The surface this binder covers is built around one strand of its target, a NIPSNAP domain-containing protein, together with the loop leading into that strand, a nearby helix and a few neighboring loops. It offers exposed backbone for hydrogen bonds, several charged side chains and some nonpolar patches.

Here is the target: MIFIAFASFPQAHLKEAATAFLSLKTLPPSIQRRGPYFKIEEGSEIEIITFYEFSADYNDKAKKFLESRYKSFADVPNFSVRIEPRMDMQEALLKLQIKQQ

And here is the starting binder, a nanobody of 122 residues: QVQLQESGGGLVQPGGSLRLSCSASGSISSVKNSGWYRQALGKQRELVANIHGSGRTYYIDSVKGRFTISRDNAKNMVYLQMNSLKPEDTAVYFCNAIIPPPGSEYSTTKYWGQGTQVTVSS

Structure prediction before any mutation:
């Protein structure tokens, strides 16, 4: 199980977003982060994808922690974040009731 | 699922005033952020003013003291009062809103309006 965070904010406010990011509490060891990964195009907002990996038994705690963490960006004008769960292939096959070989 | 519509644009002389309105329709739980952007011909779209759900506002320096962003949560409206307009304010103005889906506090979607033209000319 992973969460993917999709964030966006105006290019003009990269400094404010970076300051907020650097002030965040350290992630607990049970959550592994990959990224952030940036998409920066002329005339567009900055878009960011970040992956957060954790064991399935930590799912509720991970969600609450990440939601609290992203509160720190409230002062970045027009900041938004969407946090979406994804499952791995084994979990997807189980959900679709397809046996693995 | 949410639609935004701007209104109130038009042609005005320098020193004049306009009030832009942004109407949100559809399934609206709460608005976390809303902003007004502008895009002048041949330029990048820029955030001009932003209002947070707490009521805290932001303005770019070139419009401070002349523009006022406000909102009416009961009507799902966001306004931009533009006073002392200058030719440099000529642009297409877009509103947006950052709205969480039902059952989420911090997972949001950013919705955009279609834009309204503001022209400041003698």
């Amino acid at each position: 199980m992973i969460f993917i965070a999709f964030a966006s904010f105006p290019q003009a406010h990269l400094k404010e977003a970076a300051t907020a990011f650097l002030s965040l509490k350290t992630l607990p060891p049970s959550i592994q982060r990959r990224g952030p990964y940036f998409k920066i195009e002329e005339g567009s907002e900055i878009e960011i994808i970040t992956f957060y990996e954790f064991s399935a038994d930590y799912n509720d705690k991970a969600k609450k922690f990440l939601e609290s963490r992203y509160k720190s960006f409230a002062d970045v004008p027009n900041f938004s974040v969407r946090i979406e769960p994804r499952m791995d292939m084994q979990e997807a096959l189980l959900k679709l009731q397809i046996k693995q070989q | 699922q949410v639609q935004l519509q701007e209104s109130g644009g038009g042609l005005v002389q320098p020193g004049g005033s306009l009030r832009l309105s942004c109407s949100a329709s559809g399934s609206i739980s709460s608005v976390k952020n809303s902003g007004w952007y502008r895009q002048a011909l041949g330029k990048q779209r820029e955030l001009v003013a932003n209002i947070h759900g707490s009521g805290r506002t932001y303005y770019i320096d070139s419009v401070k003291g002349r523009f006022t962003i406000s909102r009416d949560n009961a009507k799902n409206m966001v306004y931009l009062q533009m006073n002392s307009l200058k030719p440099e304010d000529t642009a297409v103005y877009f509103c947006n809103a950052i709205i969480p889906p039902p059952g989420s506090e911090y997972s949001t979607t950013k919705y955009w309006g279609q834009g309204t033209q503001v022209t400041v000319s003698s």

We number residues sequentially along each chain, without an antibody scheme. The structures and the effects on binding are all computed, and none has been tested experimentally. Each step edits the best binder so far, which we call the parent.

We begin with Pro100 to Leu, in CDR3, the binder's third recognition loop. This binder is predicted to be a weaker hit than the parent. The proline has no lasting contact with the target, yet with leucine the complex cannot be modeled reliably. Contacts don't explain the loss, and we keep the parent.

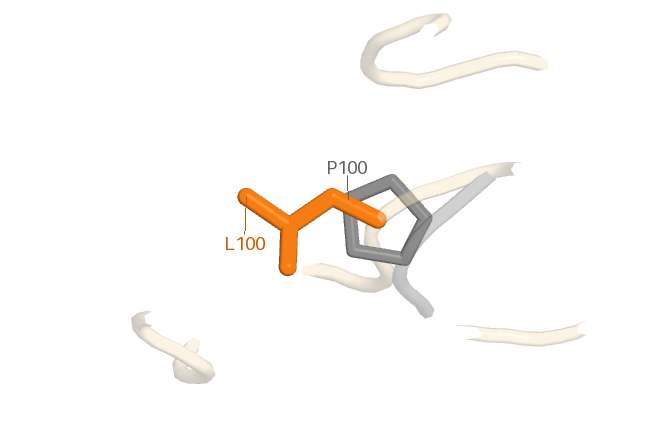
Pro100 to Leu, with the old side chain gray and the new one orange; target residues, blue in the close-ups, are too distant to appear here. In every panel, a dashed line is a polar contact in that particular model; some don't hold up in repeat predictions, and the text doesn't count them.

Next come Tyr58 to Phe in CDR2 and Ser104 to Arg in CDR3. The variant's predicted grip on the target loosens. Tyr58 hydrogen-bonds to target His13 and rests against both it and Pro77, while Ser104 has no regular partner. Phenylalanine lacks the hydroxyl for that bond, a plausible cost, but the variant's placement is uncertain and either edit could be responsible.

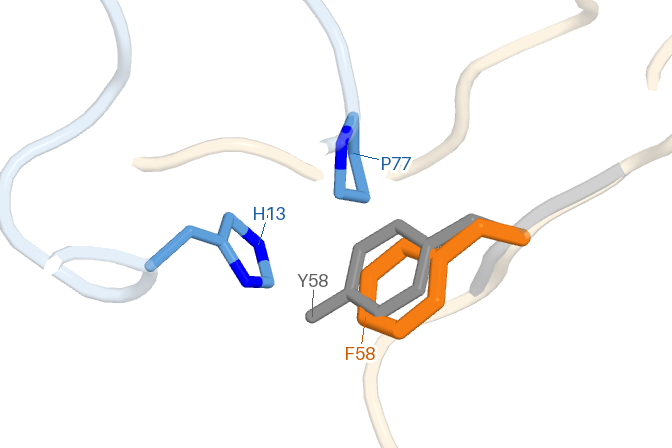
Tyr58 to Phe, overlaid on the parent's pose, beside target His13 and Pro77.

Now take Pro101 to Glu, in CDR3. This variant is expected to associate far more readily than the parent. Where proline made no consistent contact, glutamate lies against target Arg82, and binder Ser104 gains a hydrogen bond to target Glu67. An acid beside arginine, or a freer backbone, may outweigh the repulsion from nearby target Glu84. We carry Glu101 forward.

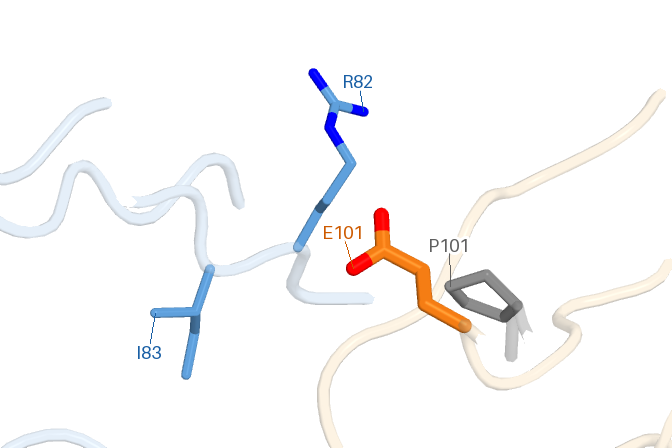
Pro101 to Glu, with target Arg82 and Ile83.

Changing Glu101 to Trp and Lys110 to Val, both in CDR3, leaves the modeled hold far looser. In the parent, Glu101 meets target Arg82, while Lys110 forms a salt bridge with target Glu45 and hydrogen-bonds to Ser8 and Asn78. Short, nonpolar valine can make none of those bonds. The variant finds no dependable binding position, though we cannot divide the blame between the edits.

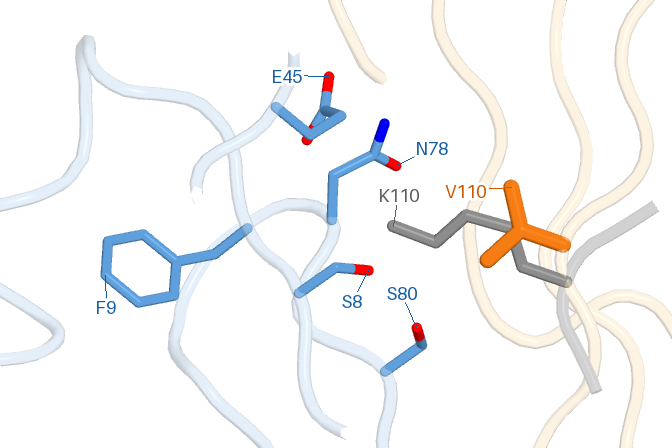
Lys110 to Val, among target Ser8, Glu45, Asn78 and Ser80.

With Ser107 to Ala, in CDR3, the binder is a much weaker predicted hit. Serine hydrogen-bonds to the backbone of target Ile83, in the strand; alanine loses that bond and only grazes target Glu67 and Val81. Since the edit removes just a hydroxyl, that small polar group appears to matter a great deal.

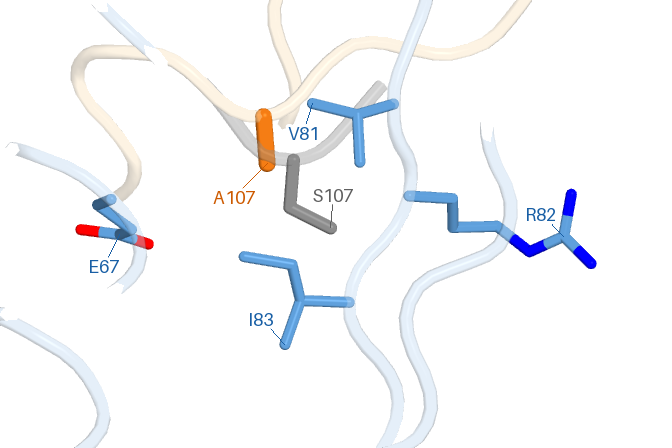
Ser107 to Ala, near target Glu67, Val81, Arg82 and Ile83.

The next step combines Gly35 to Tyr in CDR1, Asn50 to His in CDR2 and Thr108 to Ala in CDR3. The computed grip loosens sharply. Tyrosine reaches target Asn78, which glycine hardly met, but histidine gives up Asn50's hydrogen bonds to that same residue. Ala108 keeps the backbone pairing with target Val81 while losing threonine's bond to Ser80. The scattered losses may together outweigh the gains.

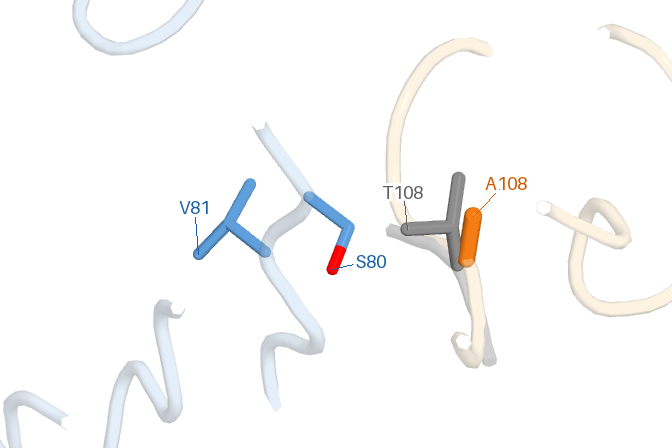
Thr108 to Ala, alongside target Ser80 and Val81.

Consider Tyr106 to Phe with Ser107 to Asp, neighbors in CDR3. The variant is predicted to associate far less readily. The ring at 106 trades target Lys71 for Tyr70, Val81 and Ile83. Aspartate keeps the bond to the Ile83 backbone but brings negative charge close to target Glu67, and binder Asn50 loses its bonds to Asn78. Repulsion is a reasonable suspect, although this pair doesn't isolate it.

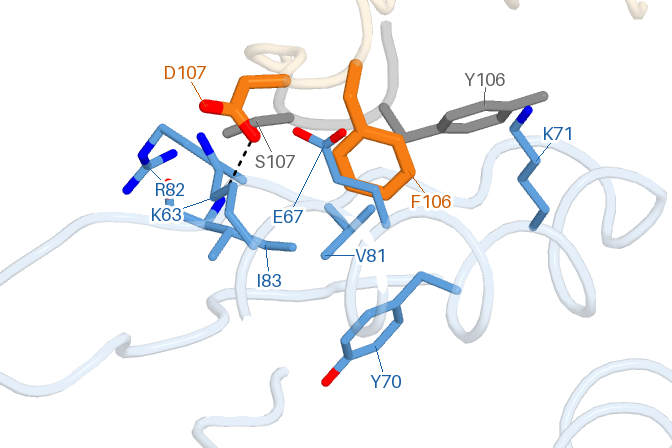
Tyr106 to Phe and Ser107 to Asp, with target Glu67, Tyr70, Lys71 and Val81 through Ile83.

Asn33 to His, in CDR1, leaves the predicted hold tighter than the parent's. Asparagine only brushes target Asn78 and Phe79. Histidine hydrogen-bonds to the backbone of target Ala74, Val76 and Asn78 and sits against Pro77, while binder His52 also gains a bond to Ala74. The larger polar side chain seems to close a gap to this loop. His33 joins Glu101 in the parent.

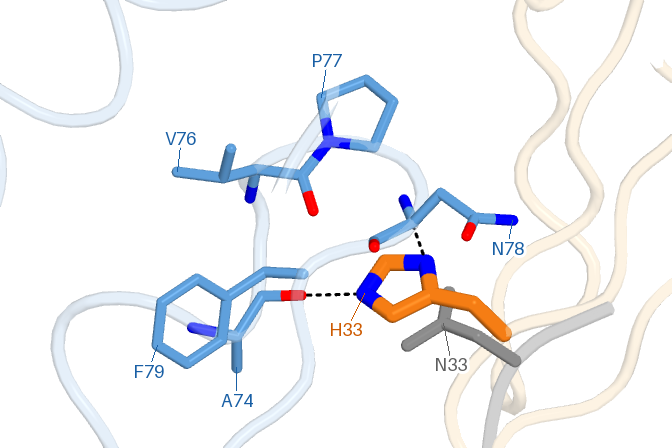
Asn33 to His, facing target Ala74 and Val76 through Phe79.

Now we change His33 to Gln, Arg56 to Lys and Glu105 to Ser, one edit in each CDR. The result is a stronger hit in the modeling. Glutamine exchanges histidine's contacts for backbone bonds to target Asn78 and Phe79, and lysine preserves the salt bridge with Asp75. Serine hydrogen-bonds to target Glu67, which the like-charged glutamate scarcely reached. Relieving that repulsion may help, but no edit earns sole credit. All three go forward.

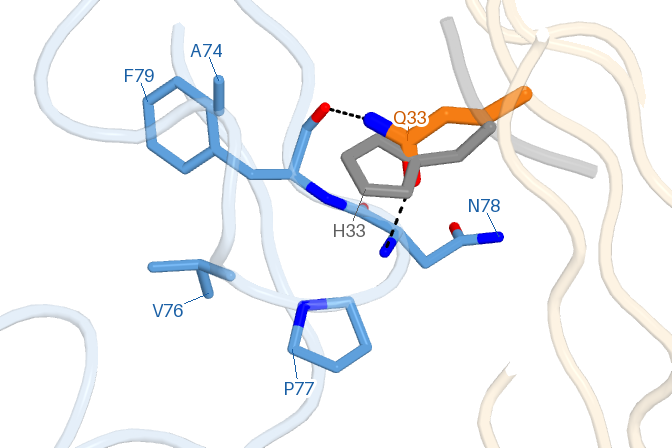
His33 to Gln, with target Ala74 and Val76 through Phe79.

With Thr109 to Asp, in CDR3, the predicted grip loosens. Threonine makes only glancing contact with target Arg82, whereas aspartate forms a salt bridge with it. That looks like a gain, so the contacts don't account for the outcome. In general, a surface salt bridge need not repay the cost of drawing two charges away from water.

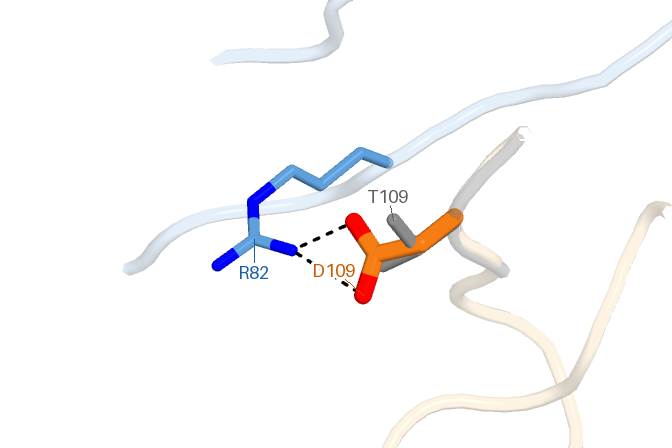
Thr109 to Asp, opposite target Arg82.

Staying in CDR3, we try Ile98 to Glu and Thr108 to Ile. This variant is expected to associate much less readily. Ile98 lies against target Asn78 and Ser80, and Thr108 bonds to the backbone of Val81. The variant has no trustworthy bound structure, so we can only suspect a cost from burying a charge, crowding the strand, or both.

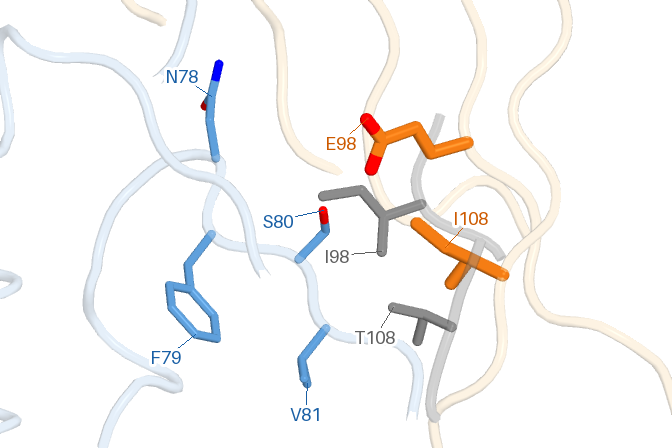
Ile98 to Glu and Thr108 to Ile, along target Asn78 through Val81.

Tyr58 to Trp in CDR2, with Asn96 to Thr in CDR3, leaves the computed hold looser. Threonine retains the hydrogen bond to target Asn78. Tryptophan still covers target His13 and Pro77 but lacks tyrosine's bond to the histidine. Both replacements of Tyr58 thus point toward a useful hydroxyl, though each comes with a second edit.

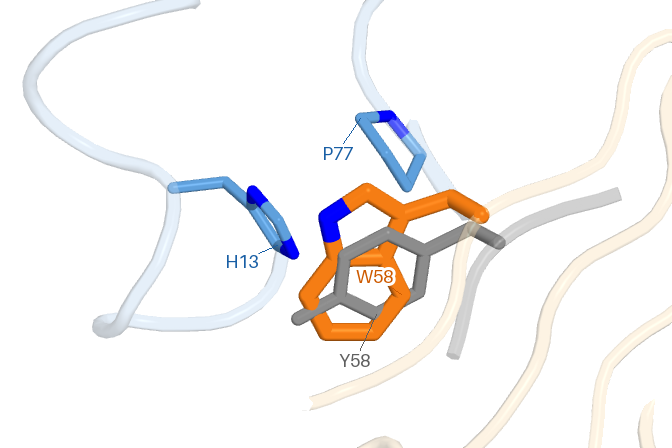
Tyr58 to Trp, beside target His13 and Pro77.

Two CDR3 edits now return as a pair, Pro100 to Leu and Tyr106 to Phe. This binder is predicted to be a stronger hit. Position 100 still has no settled target contact. The ring at 106 stays against target Glu67 but shifts from Tyr70 and Lys71 to Leu66 and Ile83, nonpolar partners that suit phenylalanine, and binder Ser107 now nestles against Ile83 too. That packing may explain the gain, though leucine could contribute through loop shape. Both edits enter the parent, despite appearing earlier in losing variants.

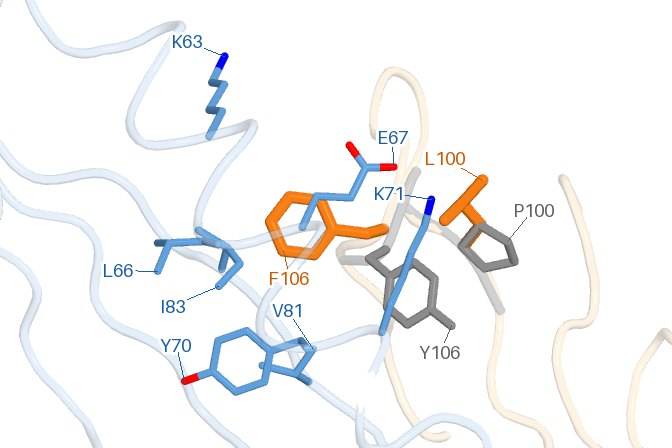
Tyr106 to Phe and Pro100 to Leu, with target Leu66, Glu67, Tyr70, Lys71 and Ile83.

Next is Ser107 to Thr, and the modeled grip loosens greatly. Threonine keeps the hydrogen bond to the backbone of target Ile83 but loses serine's packing against that residue, and binder Phe106 comes away from target Leu66. The extra methyl group probably disturbs a close fit, so a hydroxyl alone seems insufficient.

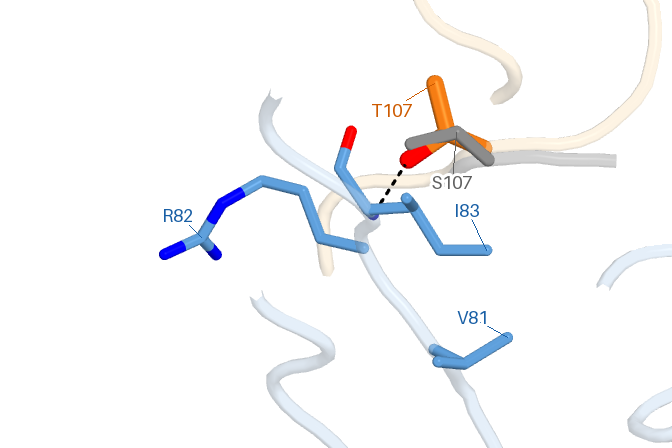
Ser107 to Thr, next to target Val81, Arg82 and Ile83.

Gln33 to Asn restores the starting residue in CDR1. The variant is predicted to associate far less readily than the parent. Glutamine bonds to the backbone of target Asn78 and Phe79; with asparagine, no convincing complex emerges. The same amide on a side chain one carbon shorter may struggle to reach the loop, which would also fit histidine's earlier advantage.

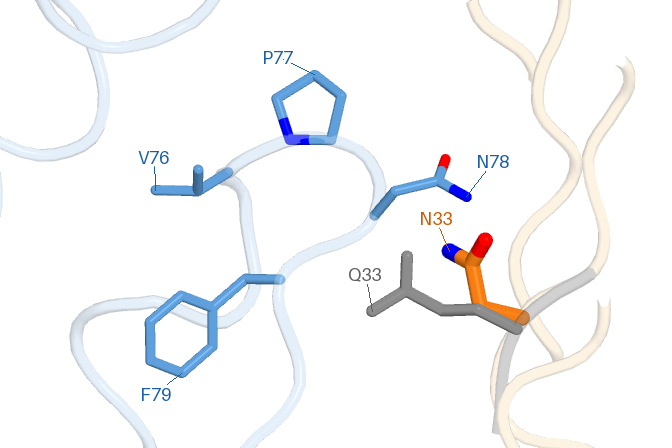
Gln33 to Asn, facing target Val76 through Phe79.

Gly35 to Leu in CDR1, with Phe106 to Trp in CDR3, leaves the expected hold much looser. Tryptophan keeps phenylalanine's partners, and leucine presses against target Pro77 and Asn78, where glycine made little contact. Meanwhile, binder Gln33 loses its bond to target Phe79, and binder Tyr37 its bond to Glu45. Added bulk at either site may displace established contacts.

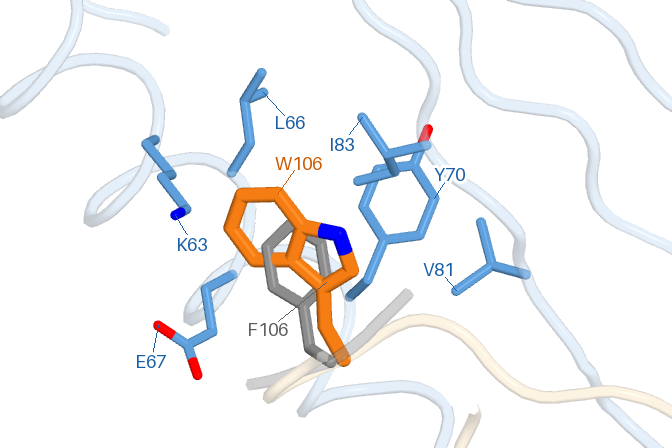
Phe106 to Trp, among target Leu66, Glu67, Tyr70 and Ile83.

The binder with Ser107 to Leu is a weaker predicted hit. Leucine leans on target Glu67 and Ile83, but its side chain cannot replace serine's hydrogen bond. Farther off, binder Lys56 loses its salt bridge to target Asp75, and binder Tyr58 its bond to His13. The new packing seems to compensate only in part.

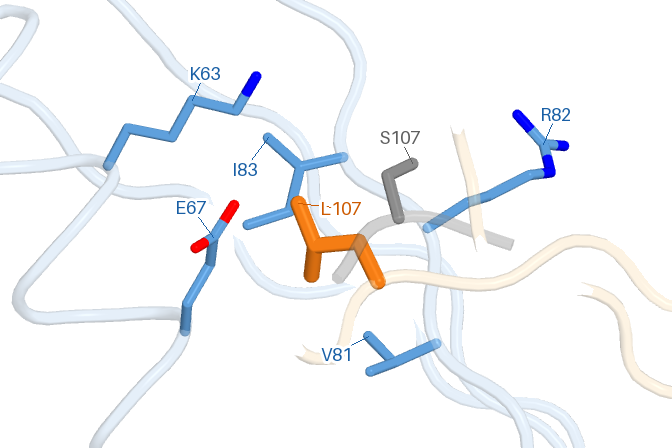
Ser107 to Leu, with target Lys63, Glu67 and Val81 through Ile83.

Now take Ser105 to Asp, Ser107 to Thr and Lys110 to Arg, all in CDR3. The predicted grip loosens markedly. Position 105 loses its bond to target Glu67, and position 107 its bond to Ile83. Arginine still bonds to target Ser8 and Asn78 but gives up the salt bridge with Glu45, which pairs with the binder's framework Arg45 instead. Thr107 is already costly alone, so the effect of the other two edits remains uncertain.

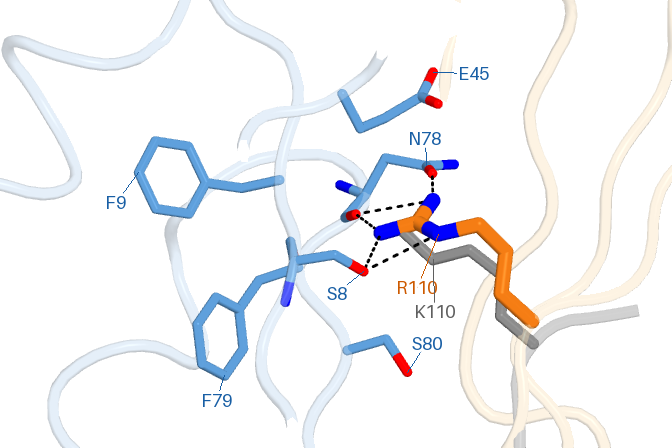
Lys110 to Arg, among target Ser8, Glu45, Asn78 and Ser80.

The best design overall therefore carries Asn33 to Gln, Arg56 to Lys, Pro100 to Leu, Pro101 to Glu, Glu105 to Ser and Tyr106 to Phe. Its interface is modeled with confidence, and it is predicted to bind far better than the starting nanobody.

Here is its sequence: QVQLQESGGGLVQPGGSLRLSCSASGSISSVKQSGWYRQALGKQRELVANIHGSGKTYYIDSVKGRFTISRDNAKNMVYLQMNSLKPEDTAVYFCNAIILEPGSSFSTTKYWGQGTQVTVSS

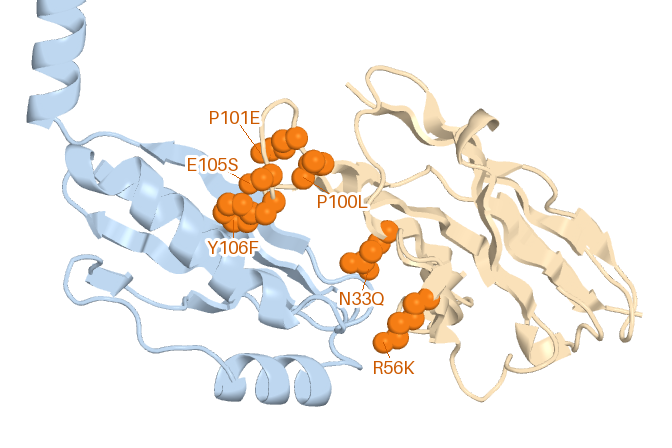
The whole final complex, with the target pale blue, the binder pale orange and the side chains that differ from the start as orange spheres.

So what does this target want from a binder? Around its Asn78 loop, the predictions favor polar side chains with enough reach: glutamine at binder position 33, Asn50 and Asn96, and a lysine at 110 that also pairs with target Glu45. Binder Tyr37, Leu47 and Ile98 supply the surrounding packing, with Tyr58 bonding to target His13 and a positive charge at 56 facing Asp75.

Along the strand and helix, they favor backbone pairing between binder Thr108 and target Val81, glutamate at 101 beside Arg82, a small neutral hydrogen-bond donor at 105 for Glu67, and phenylalanine at 106 against Leu66 and Ile83. The clearest preference is serine at 107, where every replacement tried lowers predicted binding.

They discourage acids near target Glu67, aspartate at binder position 109, bulk at 35 and the removal of established hydrogen bonds, though several of those lessons rest on combined edits. On this surface, the predictions favor side chains sized to reach the target's backbone without displacing their neighbors.